Scientist: The target is the toxin RelE from Leptospira: MKRIFIHLSDFDLFWKKAGLEDEELKKLQEFLLENPKYGPVIKGSNGIRKIRWKKKGIGKSGGVRVFYLDIEEFSVLFLITLLEKNDKENLSKKELVVLAELVTSLKELIQSKRVQHEKRK

The starting minibinder is: MSEEEYEVPVTFNVIRIDENGEVKRKKKTLNVRVTSSEPGKGFTQFMKSLIANPEFLDKIVEKIEELEEE

In silico complex, binder last:
């Protein structure tokens, strides 16, 4: 089983700000590699999933909610962003609509570039 | 004044579990030039800039094709 994990730069920054270390990030990646459909799809997001990930339990600190997109047909998984427990529960409806449109565009652009590469052969 | 331009590192982690159940990792970082065209920056604006970047799209396709060859 294999995946290309693409960490958007804000994801890694927010991960560190949430107090999570690189070792926890590796655990997240391995979990998602084996369970890419574990997080439920967010309604209206065109396939963006949410999963809760626990921080080290110190006091009442909660986990983070990780937003990711698994594109199984290309073996690509985007780690998009995360929200800490005291942040809003979900991305806003406006954010989700924009992301859903971007997901559609991204898939089409990737496929179009692959077709162009095949024609050069 | 022109739009803000800056380079952002995007990390590609190629992760696989081989036939022996061992996890293998390769990490590569691509610096992507992005622009911000509107006030009120956020991750959706970043995503728009990133998707519009042809180097980013080319790198994704490159990694997909490399993975398919293995």
């Amino acid at each position: 089983m294999k995946r290309i994990f693409i960490h958007l730069s804000d994801f890694d920054l927010f991960w560190k700000k949430a107090g999570l270390e690189d070792e926890e990030l590796k655990k997240l990646q391995e979990f998602l590699l084996e369970n890419p459909k574990y997080g439920p799809v967010i309604k209206g997001s065109n396939g963006i999933r949410k999963i809760r990930w626990k921080k080290k339990g110190i006091g009442k600190s909660g986990g983070v909610r990780v937003f990711y997109l698994d594109i199984e047909e290309f073996s690509v998984l985007f780690l998009i962003t995360l929200l800490e427990k005291n942040d809003k529960e979900n991305l806003s409806k406006k954010e989700l609509v924009v992301l859903a449109e971007l997901v559609t565009s991204l898939k089409e652009l990737i496929q179009s570039k692959r077709v162009q590469h095949e024609k050069r052969k | 004044m022109s739009e803000e331009e800056y380079e952002v590192p995007v990390t590609f982690n190629v992760i696989r579990i081989d036939e022996n159940g061992e996890v293998k990792r390769k990490k590569k970082t691509l610096n992507v030039r992005v622009t911000s065209s509107e006030p009120g920056k956020g991750f959706t604006q970043f995503m728009k800039s990133l998707i519009a970047n042809p180097e980013f799209l080319d790198k994704i396709v490159e990694k997909i094709e490399e993975l398919e060859e293995e």

Colleague: All structures and binding outcomes here are predictions from modelled complexes, not measurements.

Scientist: Does P9F/L57E in the binder leave binding unchanged?

Colleague: No, predicted binding drops sharply. P9, in strand 1, only grazes target S9, while L57, in helix 2, rests on target L109. A charge beside that leucine may be costly, but the mutant cannot be placed reliably, and neither change is isolated.

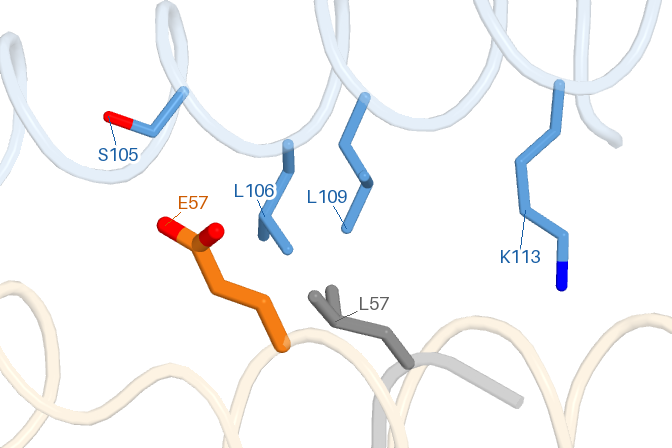
L57E near target L106, L109 and K113, with the old side chain gray, the new one orange and target residues blue. In every panel, a dashed line is a polar contact in that particular model; the text follows the consensus of the predictions, so the two can differ.

Scientist: Is M47F harmful or helpful to the complex?

Colleague: Helpful, by prediction. In helix 1, methionine touches target L8, whereas phenylalanine also reaches F78, L99, L102 and L106. The ring probably fills this hydrophobic pocket more completely. This becomes the best design so far.

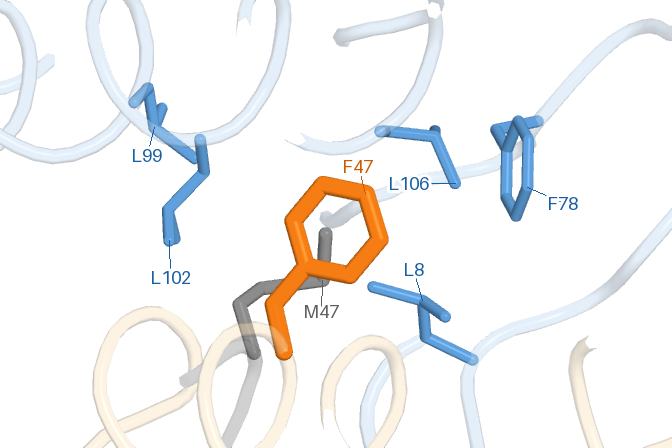
M47F among target L8, F78, L99, L102 and L106.

Scientist: Building on that, how would you describe the impact of F47E/D58F?

Colleague: Strongly negative, most likely. Glutamate keeps only target L8 from that pocket. In helix 2, F58 trades a salt bridge with target K113 for packing against F74, L109 and K113, and the binder shifts. Burying a charge is a plausible cause, though either change could contribute.

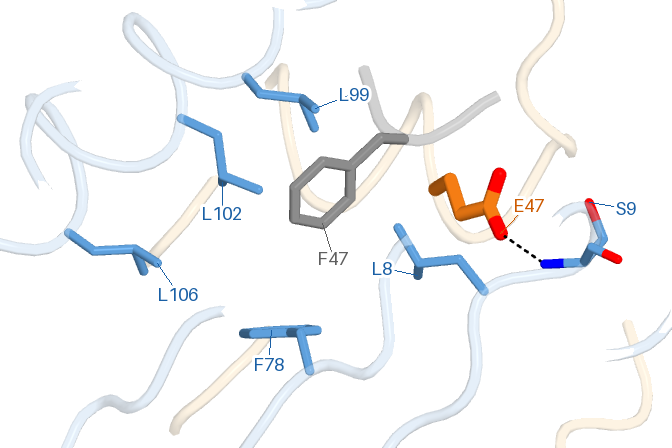
F47E with target L8, F78, L99, L102 and L106.

Scientist: Does I60P/L67M leave binding unchanged?

Colleague: No, predicted binding falls steeply, with no dependable placement. Both sit in helix 2, where I60 meets target I6 and I110, and L67 meets target K2 and I4. Proline may disrupt the helix.

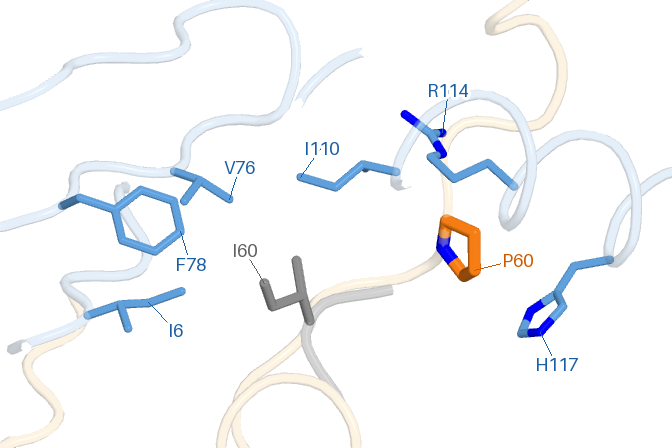
I60P laid onto the earlier pose, near target I6, V76, F78 and I110.

Scientist: Is N13L harmful or helpful?

Colleague: Neither; the prediction is roughly neutral, so N13 stays. Leucine loses a hydrogen bond to target H7 but keeps strand 1's backbone pairing with target F5, which seems to matter more.

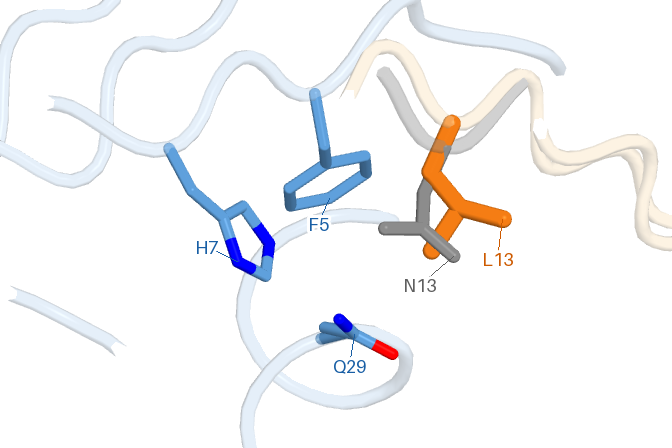
N13L beside target F5, H7 and Q29.

Scientist: What is the impact of F12L?

Colleague: Very negative, most likely. This strand 1 position still touches target I6 and adds I4, but helix 2 loses contacts with target I110 and R114. The ring may help brace that helix.

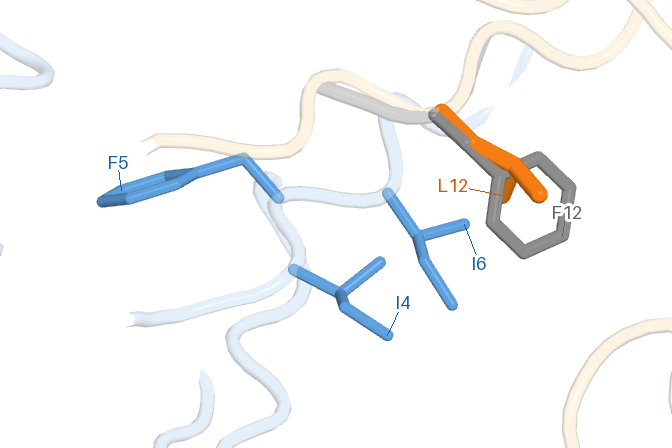
F12L beside target I4, F5 and I6.

Scientist: Does F56Y/I64V leave binding unchanged?

Colleague: No, computed binding goes down. In helix 2, Y56 loses phenylalanine's contacts with target I6 and F78. V64 keeps target I4 but gives up F74, V76 and R114. The added hydroxyl and the shorter side chain may each fit this largely nonpolar surface less well.

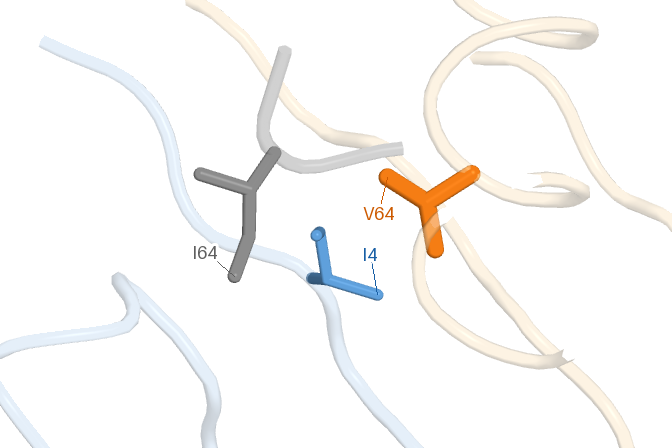
I64V near target I4, with the old binder laid onto the new pose.

Scientist: Is F47T harmful or helpful?

Colleague: Harmful, in the model. Threonine hydrogen-bonds to target D10 but vacates the pocket formed by L8, F78, L99, L102 and L106. The polar contact apparently cannot replace the ring's packing.

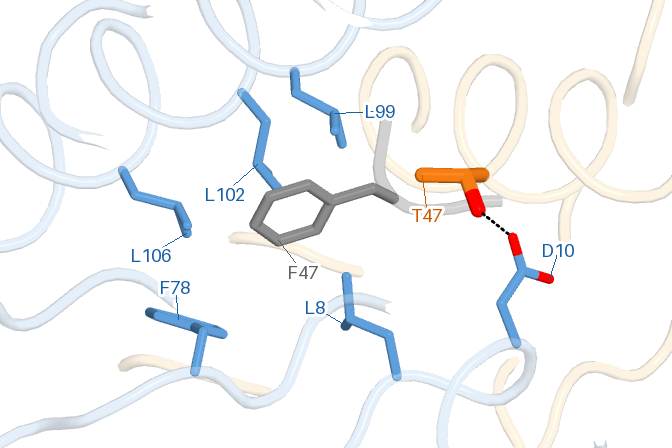
F47T with target L8, D10, F78, L99, L102 and L106.

Scientist: How would you describe the impact of R25K?

Colleague: Strongly negative, most likely. From strand 2, arginine hydrogen-bonds to target Q29 and the K26 backbone, and forms a salt bridge with E30. The lysine mutant has no trustworthy docked structure, suggesting that charge alone cannot replace arginine's branched array of hydrogen-bond donors.

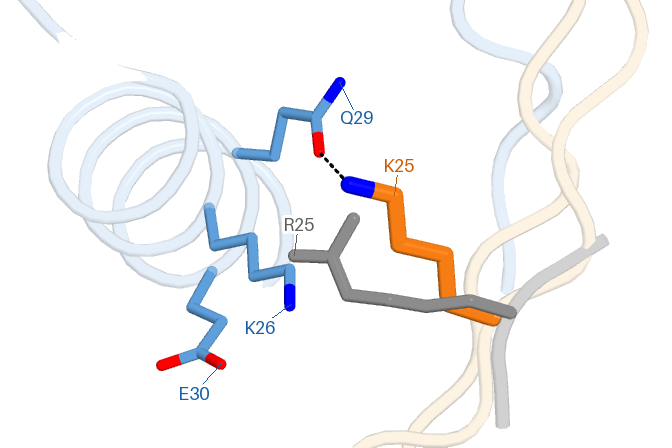
R25K beside target K26, Q29 and E30.

Scientist: Does L57V leave binding unchanged?

Colleague: Yes, predicted binding is about the same, and L57 stays. Valine keeps target L109 and adds I110 and K113, while binder F47 loses target L106. A smaller hydrophobic residue seems adequate here.

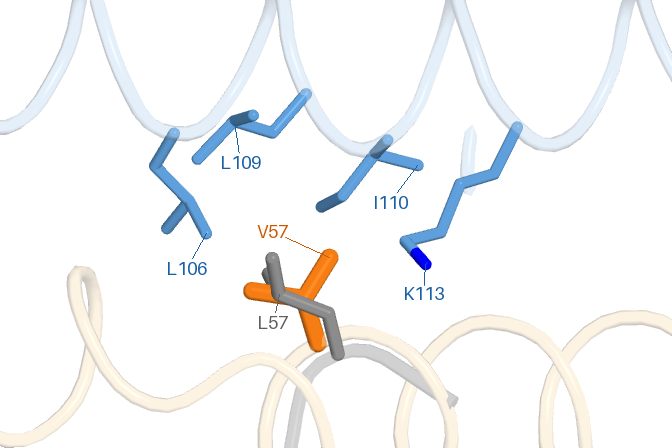
L57V with target L106, L109, I110 and K113.

Scientist: Is T11H/R25W harmful or helpful?

Colleague: It is predicted to be harmful. H11 preserves strand 1's backbone pairing with target H7. W25 lies against target K26 and Q29 but lacks arginine's hydrogen bonds and salt bridge. That loss is a likely cause, though the changes come together.

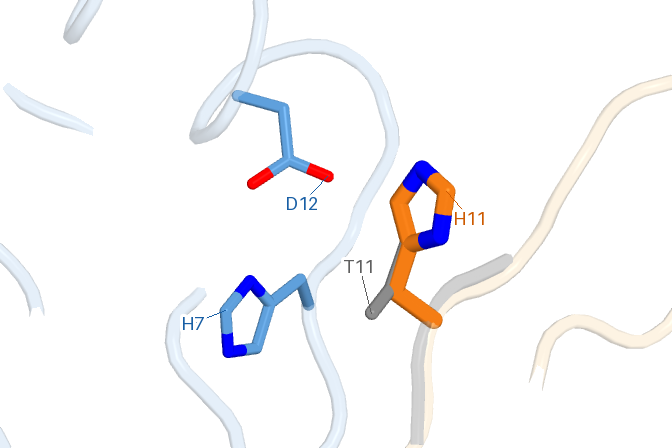
T11H beside target H7 and D12.

Scientist: What impact does F12V have?

Colleague: A large negative one, most likely. Valine still meets target I6, yet other binder residues lose contacts with target I4, L33 and E95. As with leucine, a smaller side chain may support the binder's shape poorly.

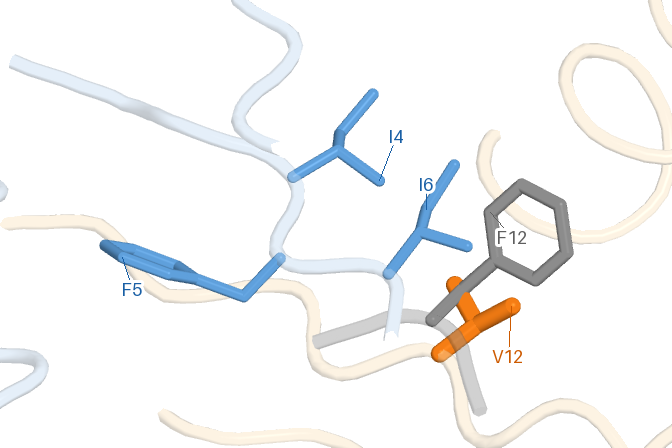
F12V beside target I4, F5 and I6.

Scientist: Does L50V/I64Q leave binding unchanged?

Colleague: No, expected binding declines. In helix 1, position 50 loses its faint contact with target L8. Q64 keeps target I4 and hydrogen-bonds to the F74 backbone, but loses packing against F74, V76 and R114, possibly a poor exchange.

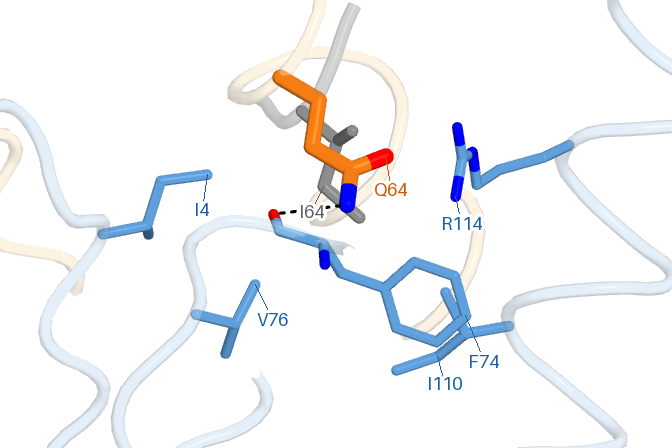
I64Q among target I4, F74, V76, I110 and R114.

Scientist: Is P9V/R25N harmful or helpful?

Colleague: Very harmful, by prediction, and the binder's placement becomes uncertain. Asparagine is neutral and probably too short to reproduce arginine's bonds with target K26, Q29 and E30. Losing the rigid proline near target S9 may also matter.

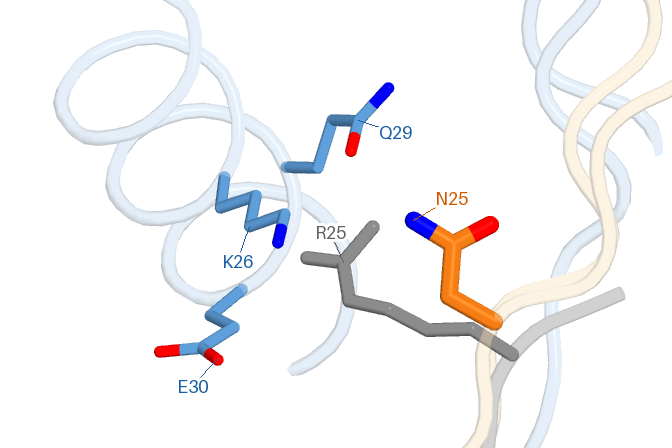
R25N beside target K26, Q29 and E30.

Scientist: How would you describe the impact of K24R/F46T?

Colleague: Positive, most likely, and both changes join M47F in the best design so far. Position 24, in strand 2, has no lasting target contact either way. In helix 1, F46 lies against target L8 and S9, whereas T46 only brushes S9. Binder P9, F43 and F47 gain packing with target S9, D10 and I80, respectively, but other contacts disappear, so the contacts don't clearly explain the gain.

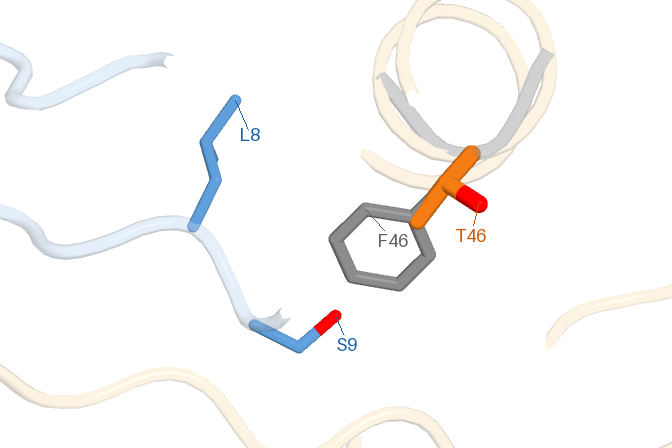
F46T beside target L8 and S9.

Scientist: On that design, does I51V/L57I leave binding unchanged?

Colleague: Yes, it is essentially unchanged in the model, and neither change is kept. V51, in helix 1, retains target L102 and L106, while I57 keeps target L109 and adds I110. Similar hydrophobic residues seem interchangeable here.

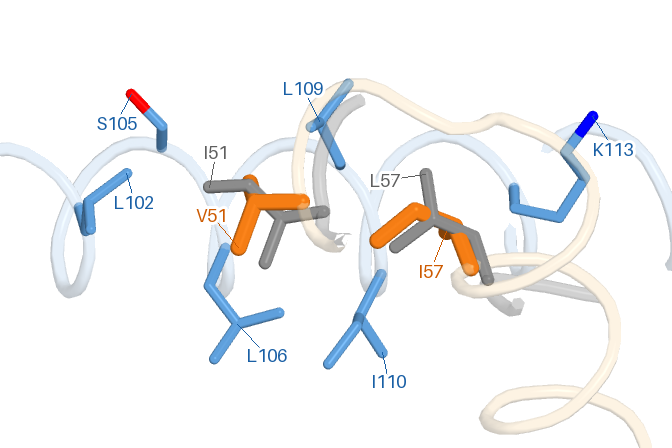
I51V/L57I along target L102, L106, L109 and I110.

Scientist: Is E55Q harmful or helpful?

Colleague: Neither; it is predicted to be roughly neutral and isn't kept. This helix 2 position has no persistent target contact before or after, so its charge probably matters little.

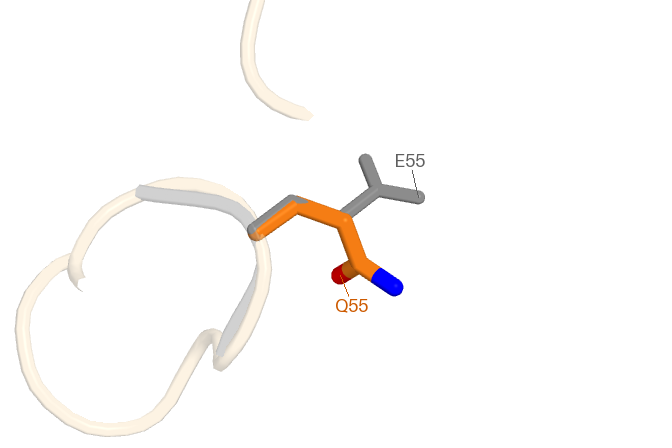
E55Q, with no target residue close enough to draw.

Scientist: What is the impact of N13T?

Colleague: Negligible, most likely, so N13 remains. Threonine keeps the backbone pairing with target F5, hydrogen-bonds to H7 and touches Q29. Meanwhile, binder R25 switches its salt bridge from target E30 to D22 and loses its bond to the K26 backbone. Gains and losses may cancel.

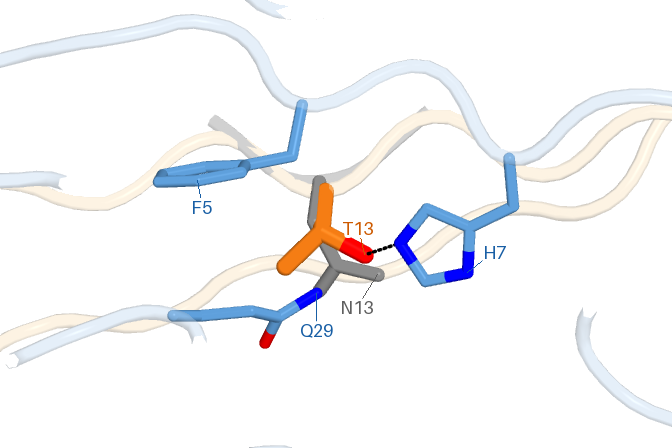
N13T beside target F5, H7 and Q29.

Scientist: Does R16Y/I64Q leave binding unchanged?

Colleague: No, predicted binding goes down. In strand 1, Y16 rests against target K2, which arginine only skims. Q64 again exchanges packing against target F74 and V76 for a hydrogen bond to the F74 backbone. The repetition casts suspicion on glutamine without isolating it.

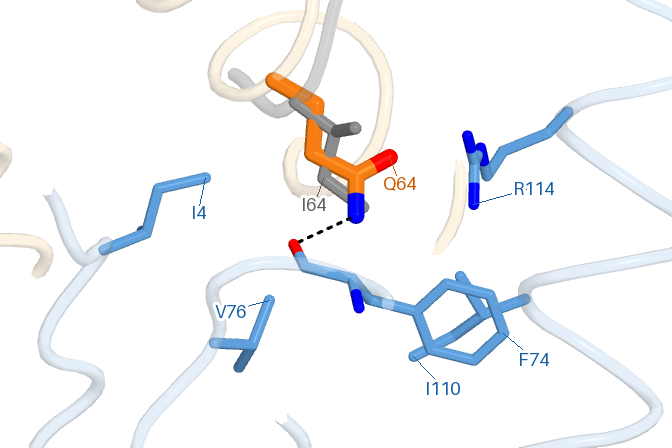
I64Q among target I4, F74, V76, I110 and R114.

Scientist: Which design is best overall?

Colleague: The one carrying K24R/F46T/M47F, predicted to be far better than the start, with a confidently modelled interface: MSEEEYEVPVTFNVIRIDENGEVRRKKKTLNVRVTSSEPGKGFTQTFKSLIANPEFLDKIVEKIEELEEE

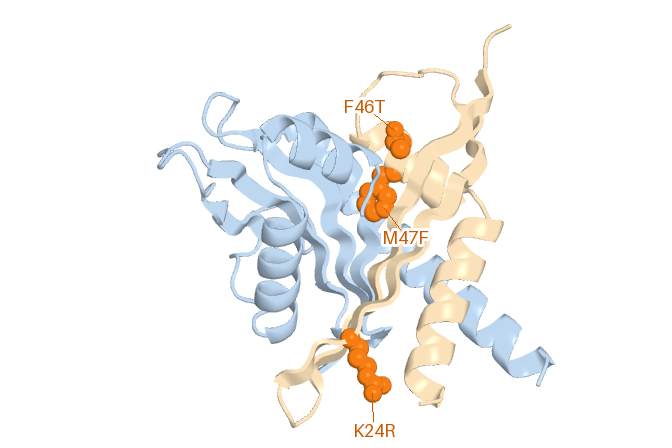
The final complex, with the target pale blue, the binder pale orange and the side chains that differ from the start as orange spheres.

Scientist: What does this target want from a binder?

Colleague: The predictions favor a strand whose positions 11, 13, 15 and 17 pair through the backbone with target H7, F5, R3 and M1, plus arginine at binder position 25 to engage target K26, Q29 and E30. They also favor hydrophobic helix faces, with binder F43 against target I80 and L99, phenylalanine at 47 filling the pocket around target F78, and probably binder F56, I60 and I64 covering target I4, I6, F74 and V76.

Binder positions 13, 51, 55 and 57 tolerate modest changes, and R24 with T46 is favored as a pair. The predictions argue against shrinking binder F12, replacing R25 even with lysine, or making 47 polar or charged. Less certainly, because these come with other changes, they disfavor replacing P9, a charge at 57, proline in helix 2, and a smaller or polar residue at 64.